# Side-chain requirements of a minibinder against a SocA-like Panacea domain

The starting design is a helical minibinder of 67 residues, modelled against the antitoxin SocA-like Panacea domain-containing protein. All structures and effects on binding described here are computed predictions, not measurements.

Target sequence: MTYSALEVARYIIHHEAQQGRTVSNLRLQKLLYFVQAQFAVNATNGQPCFKDRMEAWDFGPVVPVVYREYKYYGSAVIPYDNCAQASISTRDRALIDAMLDYCAKYSTTALVRITHAQAPWKDAYRNGFNNEITPEAIRLYFGRS

Starting design: MLSPEERARRIERVSRHLTPDEARRFLRLVEKYKDDEALMRAMADSPNEGQVIDAVLDFIADEDAEE

Backbone model:
């Protein structure tokens, strides 16, 4: 099933808070990228987690609609939204949770550096532009098929 | 690609948005990641100062956690 990136972002913040982990806007953007990659590999039929546009920015992949939602906080920890309704299926939550728990081993700096080394960002990035990182580019790199 | 002189000026510009302690930590990040060209380009060469400042503050927090 495909969700809005804002729904996925609220879920990520909720999950991280339940695990005692804090999330900044920058880290949230990296987690959204890796969640999308998780779906490219492990979701039924390779369905993307969300179809909102993702762009190649200086510090890695960004989903601008989500970035703008949380830009108020700058680099600060995004507050936990206890009222967020989870519309995400149990199976899809398991995929997201597994990826988030894997990413927890990496600092935000490390996640940015990882994304800089991967083709989806590298092929899209052009200084001064906000070129799209397509779901297809992510699928080609991570899906290996 | 910015020259070494242009990079130094950009690093100084970013530092002016930071407290003295934050600026010292930023300079340590620059030295630590000097061989990571993509990260150095982002921190020193990016025209979007707001994104740079937010990222640098986030990375400073990471510096303590990577011990």
């Amino acid at each position: 099933m495909t969700y809005s990136a804002l729904e996925v972002a609220r879920y990520i913040i909720h999950h991280e808070a339940q695990q005692g982990r804090t999330v900044s806007n920058l880290r949230l953007q990296k987690l959204l990228y890796f969640v999308q990659a998780q779906f490219a590999v492990n979701a039924t039929n390779g369905q993307p987690c969300f179809k909102d546009r993702m762009e190649a920015w200086d510090f890695g992949p960004v989903v601008p609609v989500v970035y703008r939602e949380y830009k108020y906080y700058g680099s600060a920890v995004i507050p936990y939204d206890n009222c967020a309704q989870a519309s995400i299926s149990t199976r899809d939550r398991a995929l997201i949770d597994a990826m988030l728990d894997y990413c927890a081993k990496y600092s935000t700096t490390a996640l940015v550096r990882i994304t800089h080394a991967q083709a989806p960002w590298k092929d899209a990035y052009r200084n001064g532009f906000n070129n799209e990182i397509t779901p297809e580019a992510i699928r080609l790199y991570f899906g290996r098929s | 690609m910015l020259s070494p002189e242009e990079r130094a000026r950009r690093i100084e510009r970013v530092s002016r948005h930071l407290t003295p302690d934050e600026a010292r930590r930023f300079l340590r990040l620059v030295e630590k990641y000097k061989d990571d060209e993509a990260l150095m380009r982002a921190m020193a060469d990016s025209p979007n100062e707001g994104q740079v400042i937010d990222a640098v503050l986030d990375f400073i927090a990471d510096e303590d956690a990577e011990e």

The binder meets the target mainly through helices 3 and 4. Its A42, M43, V52, A55 and F59 gather around F59 of a target loop, and binder F59 also reaches target L26, T109 and V112. Further along helix 4, D62 hydrogen-bonds to target T108 and T109. Binder Y33, D36 and L39 meet target R113, while binder S46 hydrogen-bonds to target D58. Both chains have a D58 and an F59, so target residues are labelled throughout; mutations always belong to the binder. Each variant is made from, and compared with, the best design so far, called the incumbent.

## 1. D62Y

D62Y, in helix 4, is predicted to impair binding. The aspartate hydrogen-bonds to the backbone of target T108 and T109 and to the T109 side chain. Tyrosine gives up these bonds, instead reaching the backbone of target T22 and lying against target R27, S107 and T108. Even with a new bond from binder D58 to target T108, the exchange appears unfavorable, and the starting design remains the incumbent.

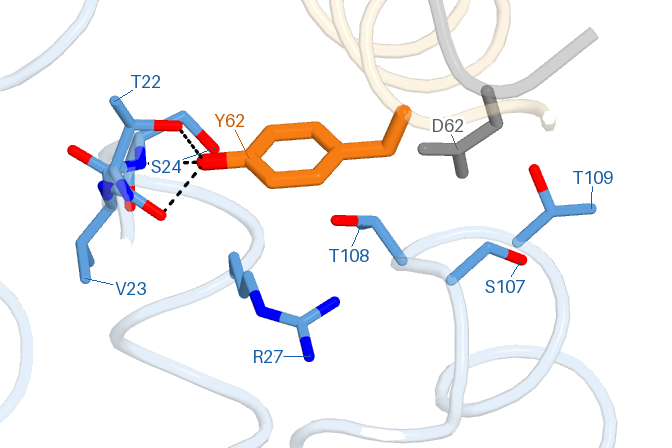
D62Y near target T22, R27 and S107 to T109, with the old side chain in gray, the new one in orange and target residues in blue. These views use one predicted model apiece and draw its polar contacts as dashes; the text counts only contacts that most of the models share.

## 2. E63D and E67Q

With E63D and E67Q, predicted binding is stronger. The first shortens an acidic side chain in helix 4, and the second removes a negative charge at the C-terminus. Neither position holds a steady contact with the target before or after, so the contacts do not explain the gain. Both mutations pass into the new incumbent.

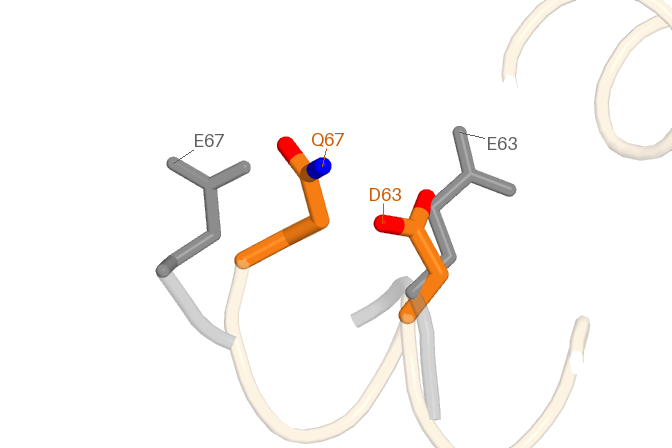
E63D and E67Q, with no target residue close enough to be drawn.

## 3. L39F

L39F is predicted to be strongly deleterious. The helix 3 leucine rests against target R113, whereas phenylalanine extends to target T109 and V112 as well. Binder F59 already occupies that surface, so the added ring may crowd an existing fit despite touching more of the target. Leucine is retained.

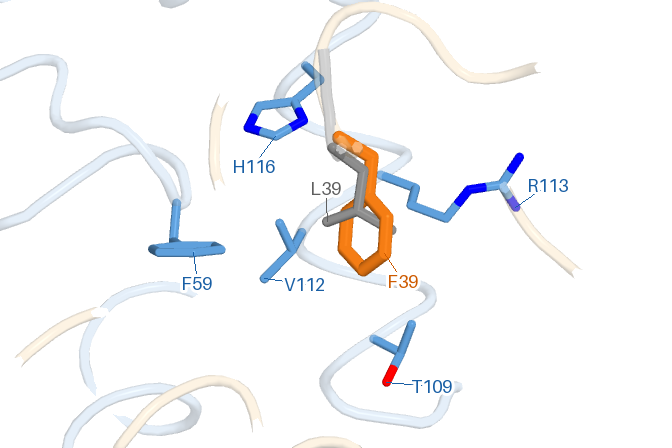
L39F beside target T109, V112 and R113.

## 4. D62K

Predicted binding is weaker with D62K, and the incumbent stands. Lysine loses the hydrogen bonds to target T108 and T109 and only grazes target T22 and S24. These threonines lie at the start of a helix, where exposed backbone NH groups typically favor an acceptor. A carboxylate can fill that role and an ammonium group cannot, which plausibly accounts for the loss.

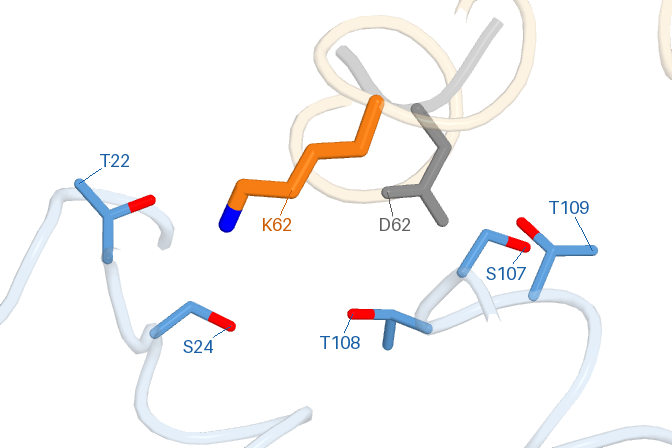
D62K with target T22, S24 and S107 to T109.

## 5. D54S and F59Q

The helix 4 pair D54S and F59Q is predicted to impair binding severely and is discarded. Glutamine replaces the ring's contacts with target L26, F59, T109 and V112 by a hydrogen bond to T109, and binder D62 loses its own bonds to that threonine. Position 54 shifts from target G74 to L26 and S75. New contacts elsewhere, including a bond from binder N48 to target Y67, do not compensate. Lost hydrophobic burial is a likely cause, although the mutations are not separated.

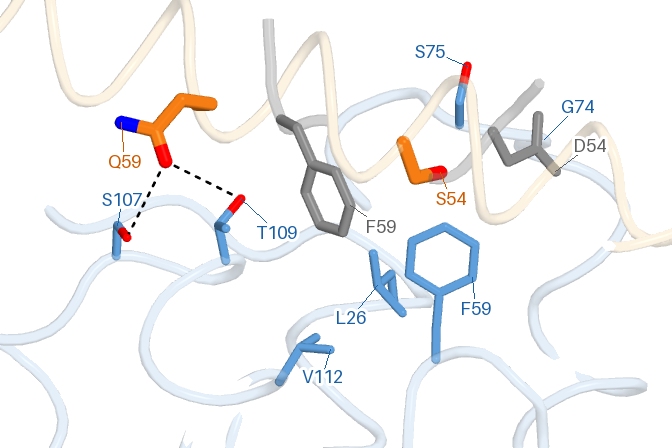
F59Q and D54S among target L26, F59, G74, S75, T109 and V112.

## 6. D54L and F59K

Combining D54L with F59K makes predicted binding far weaker. The variant cannot be placed reliably on the target, so its contacts are unknown. Burying a charge where the phenylalanine sits would be expected to be costly, but leucine in place of the aspartate beside target G74 may also contribute. Neither mutation is kept.

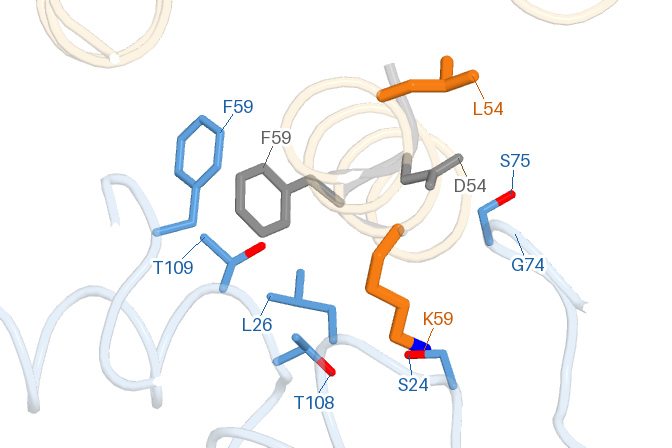
F59K and D54L with target L26, F59, G74, S75 and T109.

## 7. S46A and D54E

S46A with D54E is predicted to be highly deleterious, leaving the incumbent in place. Alanine removes the hydroxyl from a loop serine that hydrogen-bonds to target D58, and glutamate lengthens the acid next to target G74. Both changes are chemically modest, yet no dependable binding arrangement emerges, and there are no new contacts to show which matters more.

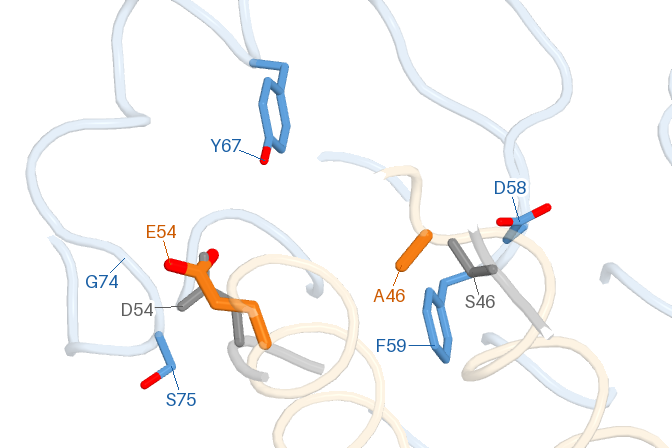
D54E and S46A, laid onto the incumbent's pose, near target D58, F59, Y67, G74 and S75.

## 8. R25K and Q51L

R25K and Q51L together are predicted to be beneficial. In helix 4, Q51 touches target W57, while leucine contacts target F59 and Y67 too. A nonpolar side chain plausibly suits this aromatic patch, and the gain comes despite binder D58 losing contact with target T108. Position 25, in helix 2, has no lasting target contact in either form. Q51L is thus the likelier contributor, though it is not tested alone, and both are carried forward.

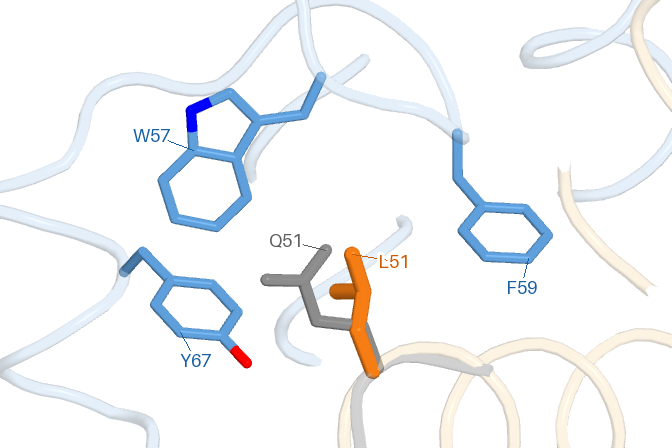
Q51L against target W57, F59 and Y67.

## 9. R10M

R10M, in helix 1, is predicted to improve binding and joins the incumbent. Neither arginine nor methionine engages the target steadily. Elsewhere, binder L39 gains a contact with target F59, and binder L51 loses one with target W57. A small adjustment of the helical bundle is conceivable, but the contacts offer no direct explanation.

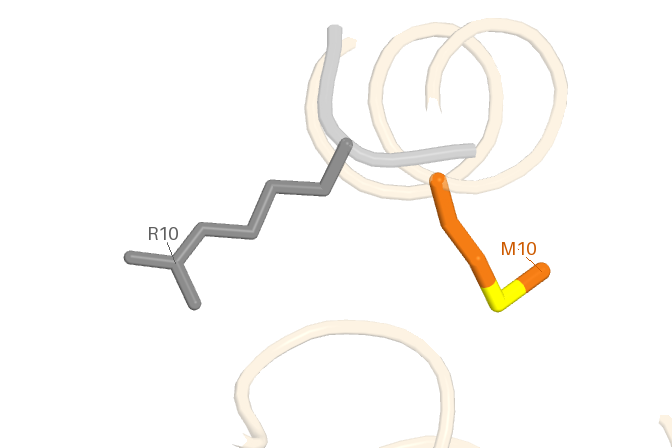
R10M, with no target residue near enough to appear.

## 10. M43V and L51Y

M43V with L51Y is predicted to be neutral. Valine preserves the helix 3 contact with target F59. Tyrosine keeps the leucine's contacts with target F59 and Y67, adds target W57 and hydrogen-bonds to the backbone of target F59, while binder D62 fits less closely against target T109. The patch seems able to accept an aromatic ring, although opposing effects of the two mutations could cancel. The incumbent keeps M43 and L51.

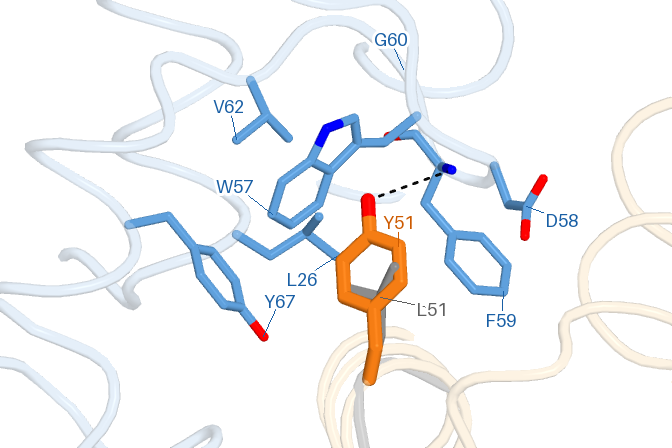
L51Y among target W57, F59, Y67 and neighboring residues.

## 11. A42K and D62E

For A42K with D62E, predicted binding is weaker, and the pair is set aside. Lysine retains the helix 3 alanine's contacts with target D58 and F59 and extends to target W121 and Y125. Glutamate preserves the hydrogen bonds of D62 and adds one to the side chain of target T108. The contacts show no obvious defect; the cost may lie in confining longer, more flexible side chains or in partly burying the lysine's charge.

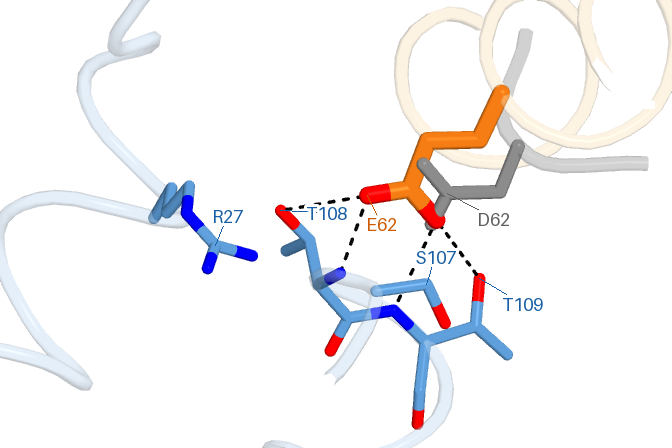
D62E beside target R27, S107, T108 and T109.

## 12. A38N

A38N leaves predicted binding essentially unchanged. The helix 3 alanine lies against target H116, and asparagine reaches target W121 in addition. The extra contact brings no evident benefit, as might be expected at the rim of an interface, and A38 stays.

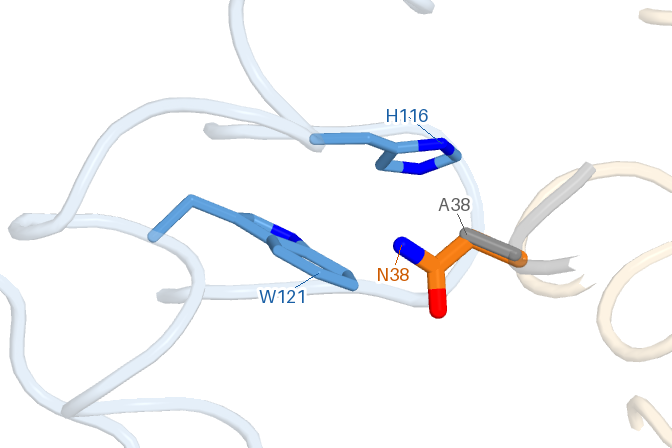
A38N next to target H116 and W121.

## 13. E12R and D58E

E12R and D58E are jointly predicted to be neutral and are not adopted. The charge reversal in helix 1 involves no steady target contact. In helix 4, glutamate keeps the hydrogen bond to target S24 and gains one to target T108, but leaves target L26. The result is consistent with an even trade of interactions.

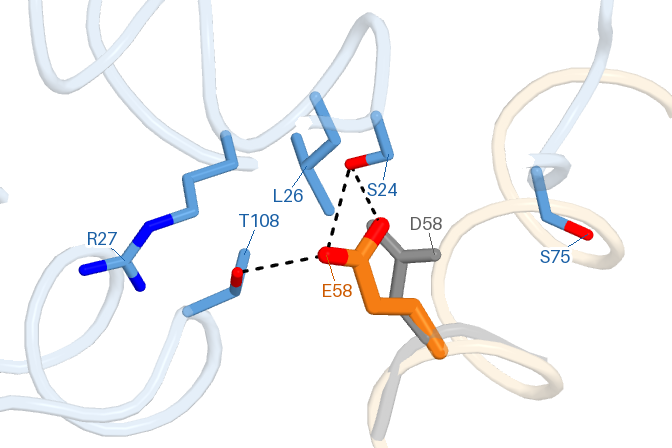
Binder D58E with target S24, L26 and T108.

## 14. A55L and F59L

With A55L and F59L, predicted binding is much weaker. L55 now touches target L26, F59, T109 and V112, the very residues the phenylalanine covers in the incumbent, while L59 retains only target T109. Other contacts shift as well: binder Y33, L39 and S46 lose their close fit with target T109, F59 and D58, respectively. Covering the same surface with nonpolar groups is apparently insufficient, which suggests that shape matters too. The incumbent is unchanged.

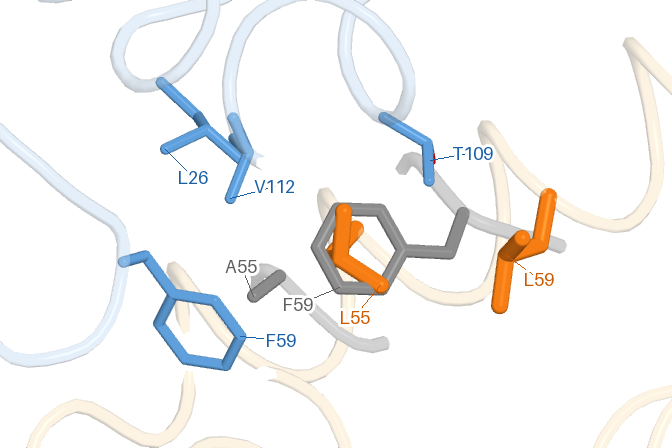
A55L and F59L facing target L26, F59, T109 and V112.

## 15. Y33Q and D36Q

The variant carrying Y33Q and D36Q is predicted to bind more weakly. In the incumbent, Y33 of helix 2 lies across target T109 and R113, and D36 in the following loop forms a salt bridge with that arginine. Q33 hydrogen-bonds to target R113 and Q36 still touches it, but both the ring and the charge pairing are gone. Neutral amides appear to be poorer partners here, at least in combination, and neither is retained.

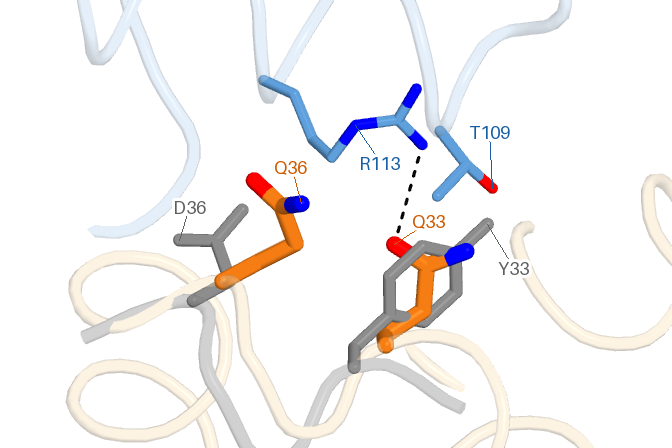
Y33Q and D36Q around target T109 and R113.

## 16. F59S and D62H

F59S with D62H is predicted to impair binding greatly. Serine hydrogen-bonds to target T109 but cannot cover the nonpolar surface of target L26, F59 and V112. Histidine makes only glancing contact with target T22 and S107, without the aspartate's hydrogen bonds. Binder D58 trades its contact with target L26 for a bond to T108. Both mutations probably contribute to the loss, and the variant is dropped.

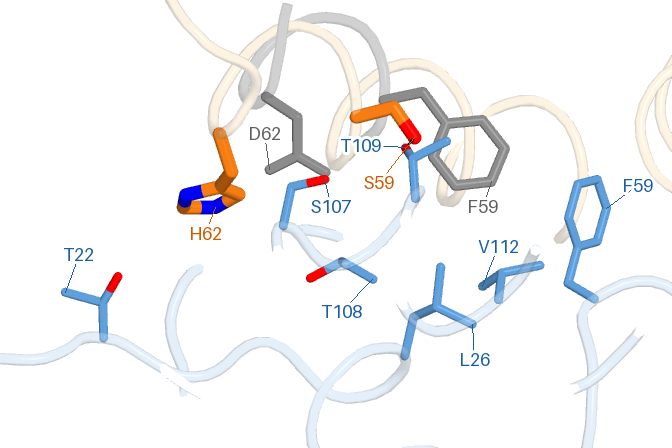
D62H and F59S near target T22, L26, F59, S107, T109 and V112.

## 17. S46H and D62L

S46H and D62L together are predicted to be strongly deleterious, so the incumbent holds. The modelled complex is too uncertain for contacts to be read. Leucine has no side-chain acceptor for target T108 and T109, and histidine may be too bulky to replace serine beside target D58, but their shares in the loss cannot be resolved.

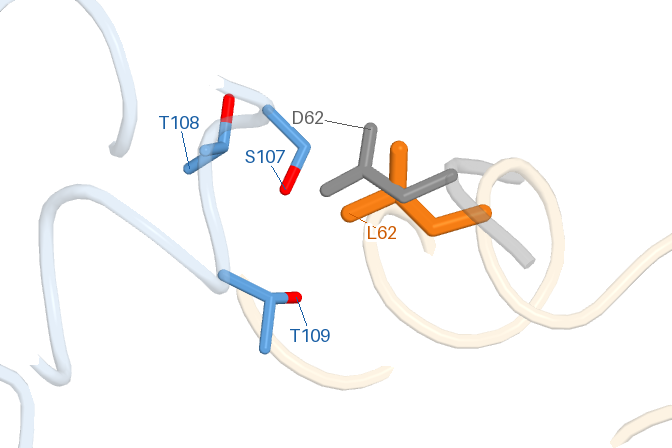
D62L with target S107, T108 and T109.

## 18. Y33D and L57Y

Y33D combined with L57Y gives far weaker predicted binding and is not carried forward. Aspartate forms a salt bridge with target R113 but gives up the ring's contact with target T109, and binder L39 no longer touches the arginine. In helix 4, L57 rests against target S75, which tyrosine merely brushes. As in variant 15, a polar link to target R113 may be a poor substitute for the ring, although position 33 is never changed alone.

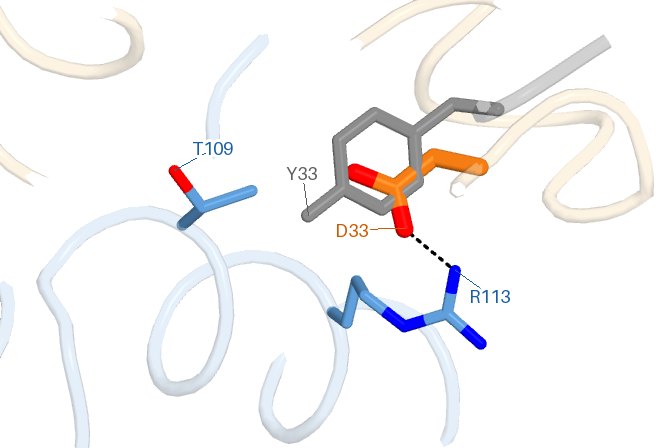
Y33D beside target T109 and R113.

## 19. A38T

A38T is predicted to be neutral. Like asparagine, threonine keeps the contact with target H116 and adds target W121; binder L51 also regains target W57. The agreement between the two substitutions suggests that this position tolerates small polar side chains without profiting from them. Alanine is retained.

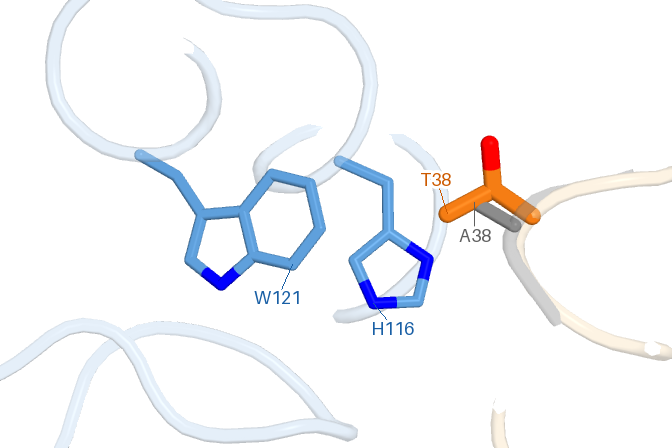
A38T alongside target H116 and W121.

## The final design and what the target favors

The best design overall is variant 9, which carries R10M, R25K, Q51L, E63D and E67Q. Its predicted binding is far stronger than that of the starting design, and its interface is modelled with confidence.

Final design: MLSPEERARMIERVSRHLTPDEARKFLRLVEKYKDDEALMRAMADSPNEGLVIDAVLDFIADDDAEQ

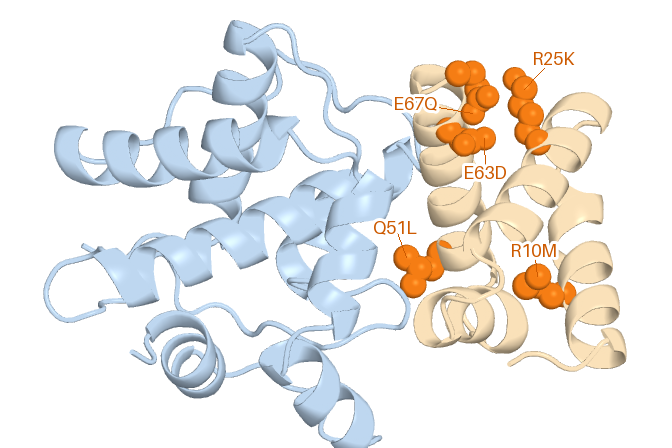
The final complex, with the target in pale blue, the binder in pale orange and the side chains that differ from the start as orange spheres.

The predictions favor a closely fitted hydrophobic center, with binder F59 spanning target L26, F59, T109 and V112, and binder L39, A42, M43, V52 and A55 surrounding target F59. Every variant that replaces binder F59 is predicted to bind far more weakly, though each carries a second mutation. Leucine at position 51 appears to suit the adjoining aromatic patch, where tyrosine is tolerated alongside M43V. The other retained mutations make no steady target contact, and their role is unexplained.

Around this center, the predictions favor aspartate at position 62 for the backbone of target T108 and T109. With less certainty, because the evidence comes from paired mutations, they favor serine at 46 for target D58, and tyrosine at 33 with aspartate at 36 for target R113. Binder position 38 accepts small polar residues, and position 58 appears to accept either acid. The changes to avoid, on these predictions, are a phenylalanine at 39, loss of the ring at 59 or 33, and loss of the carboxylate at 62, even when the replacement makes new contacts of its own.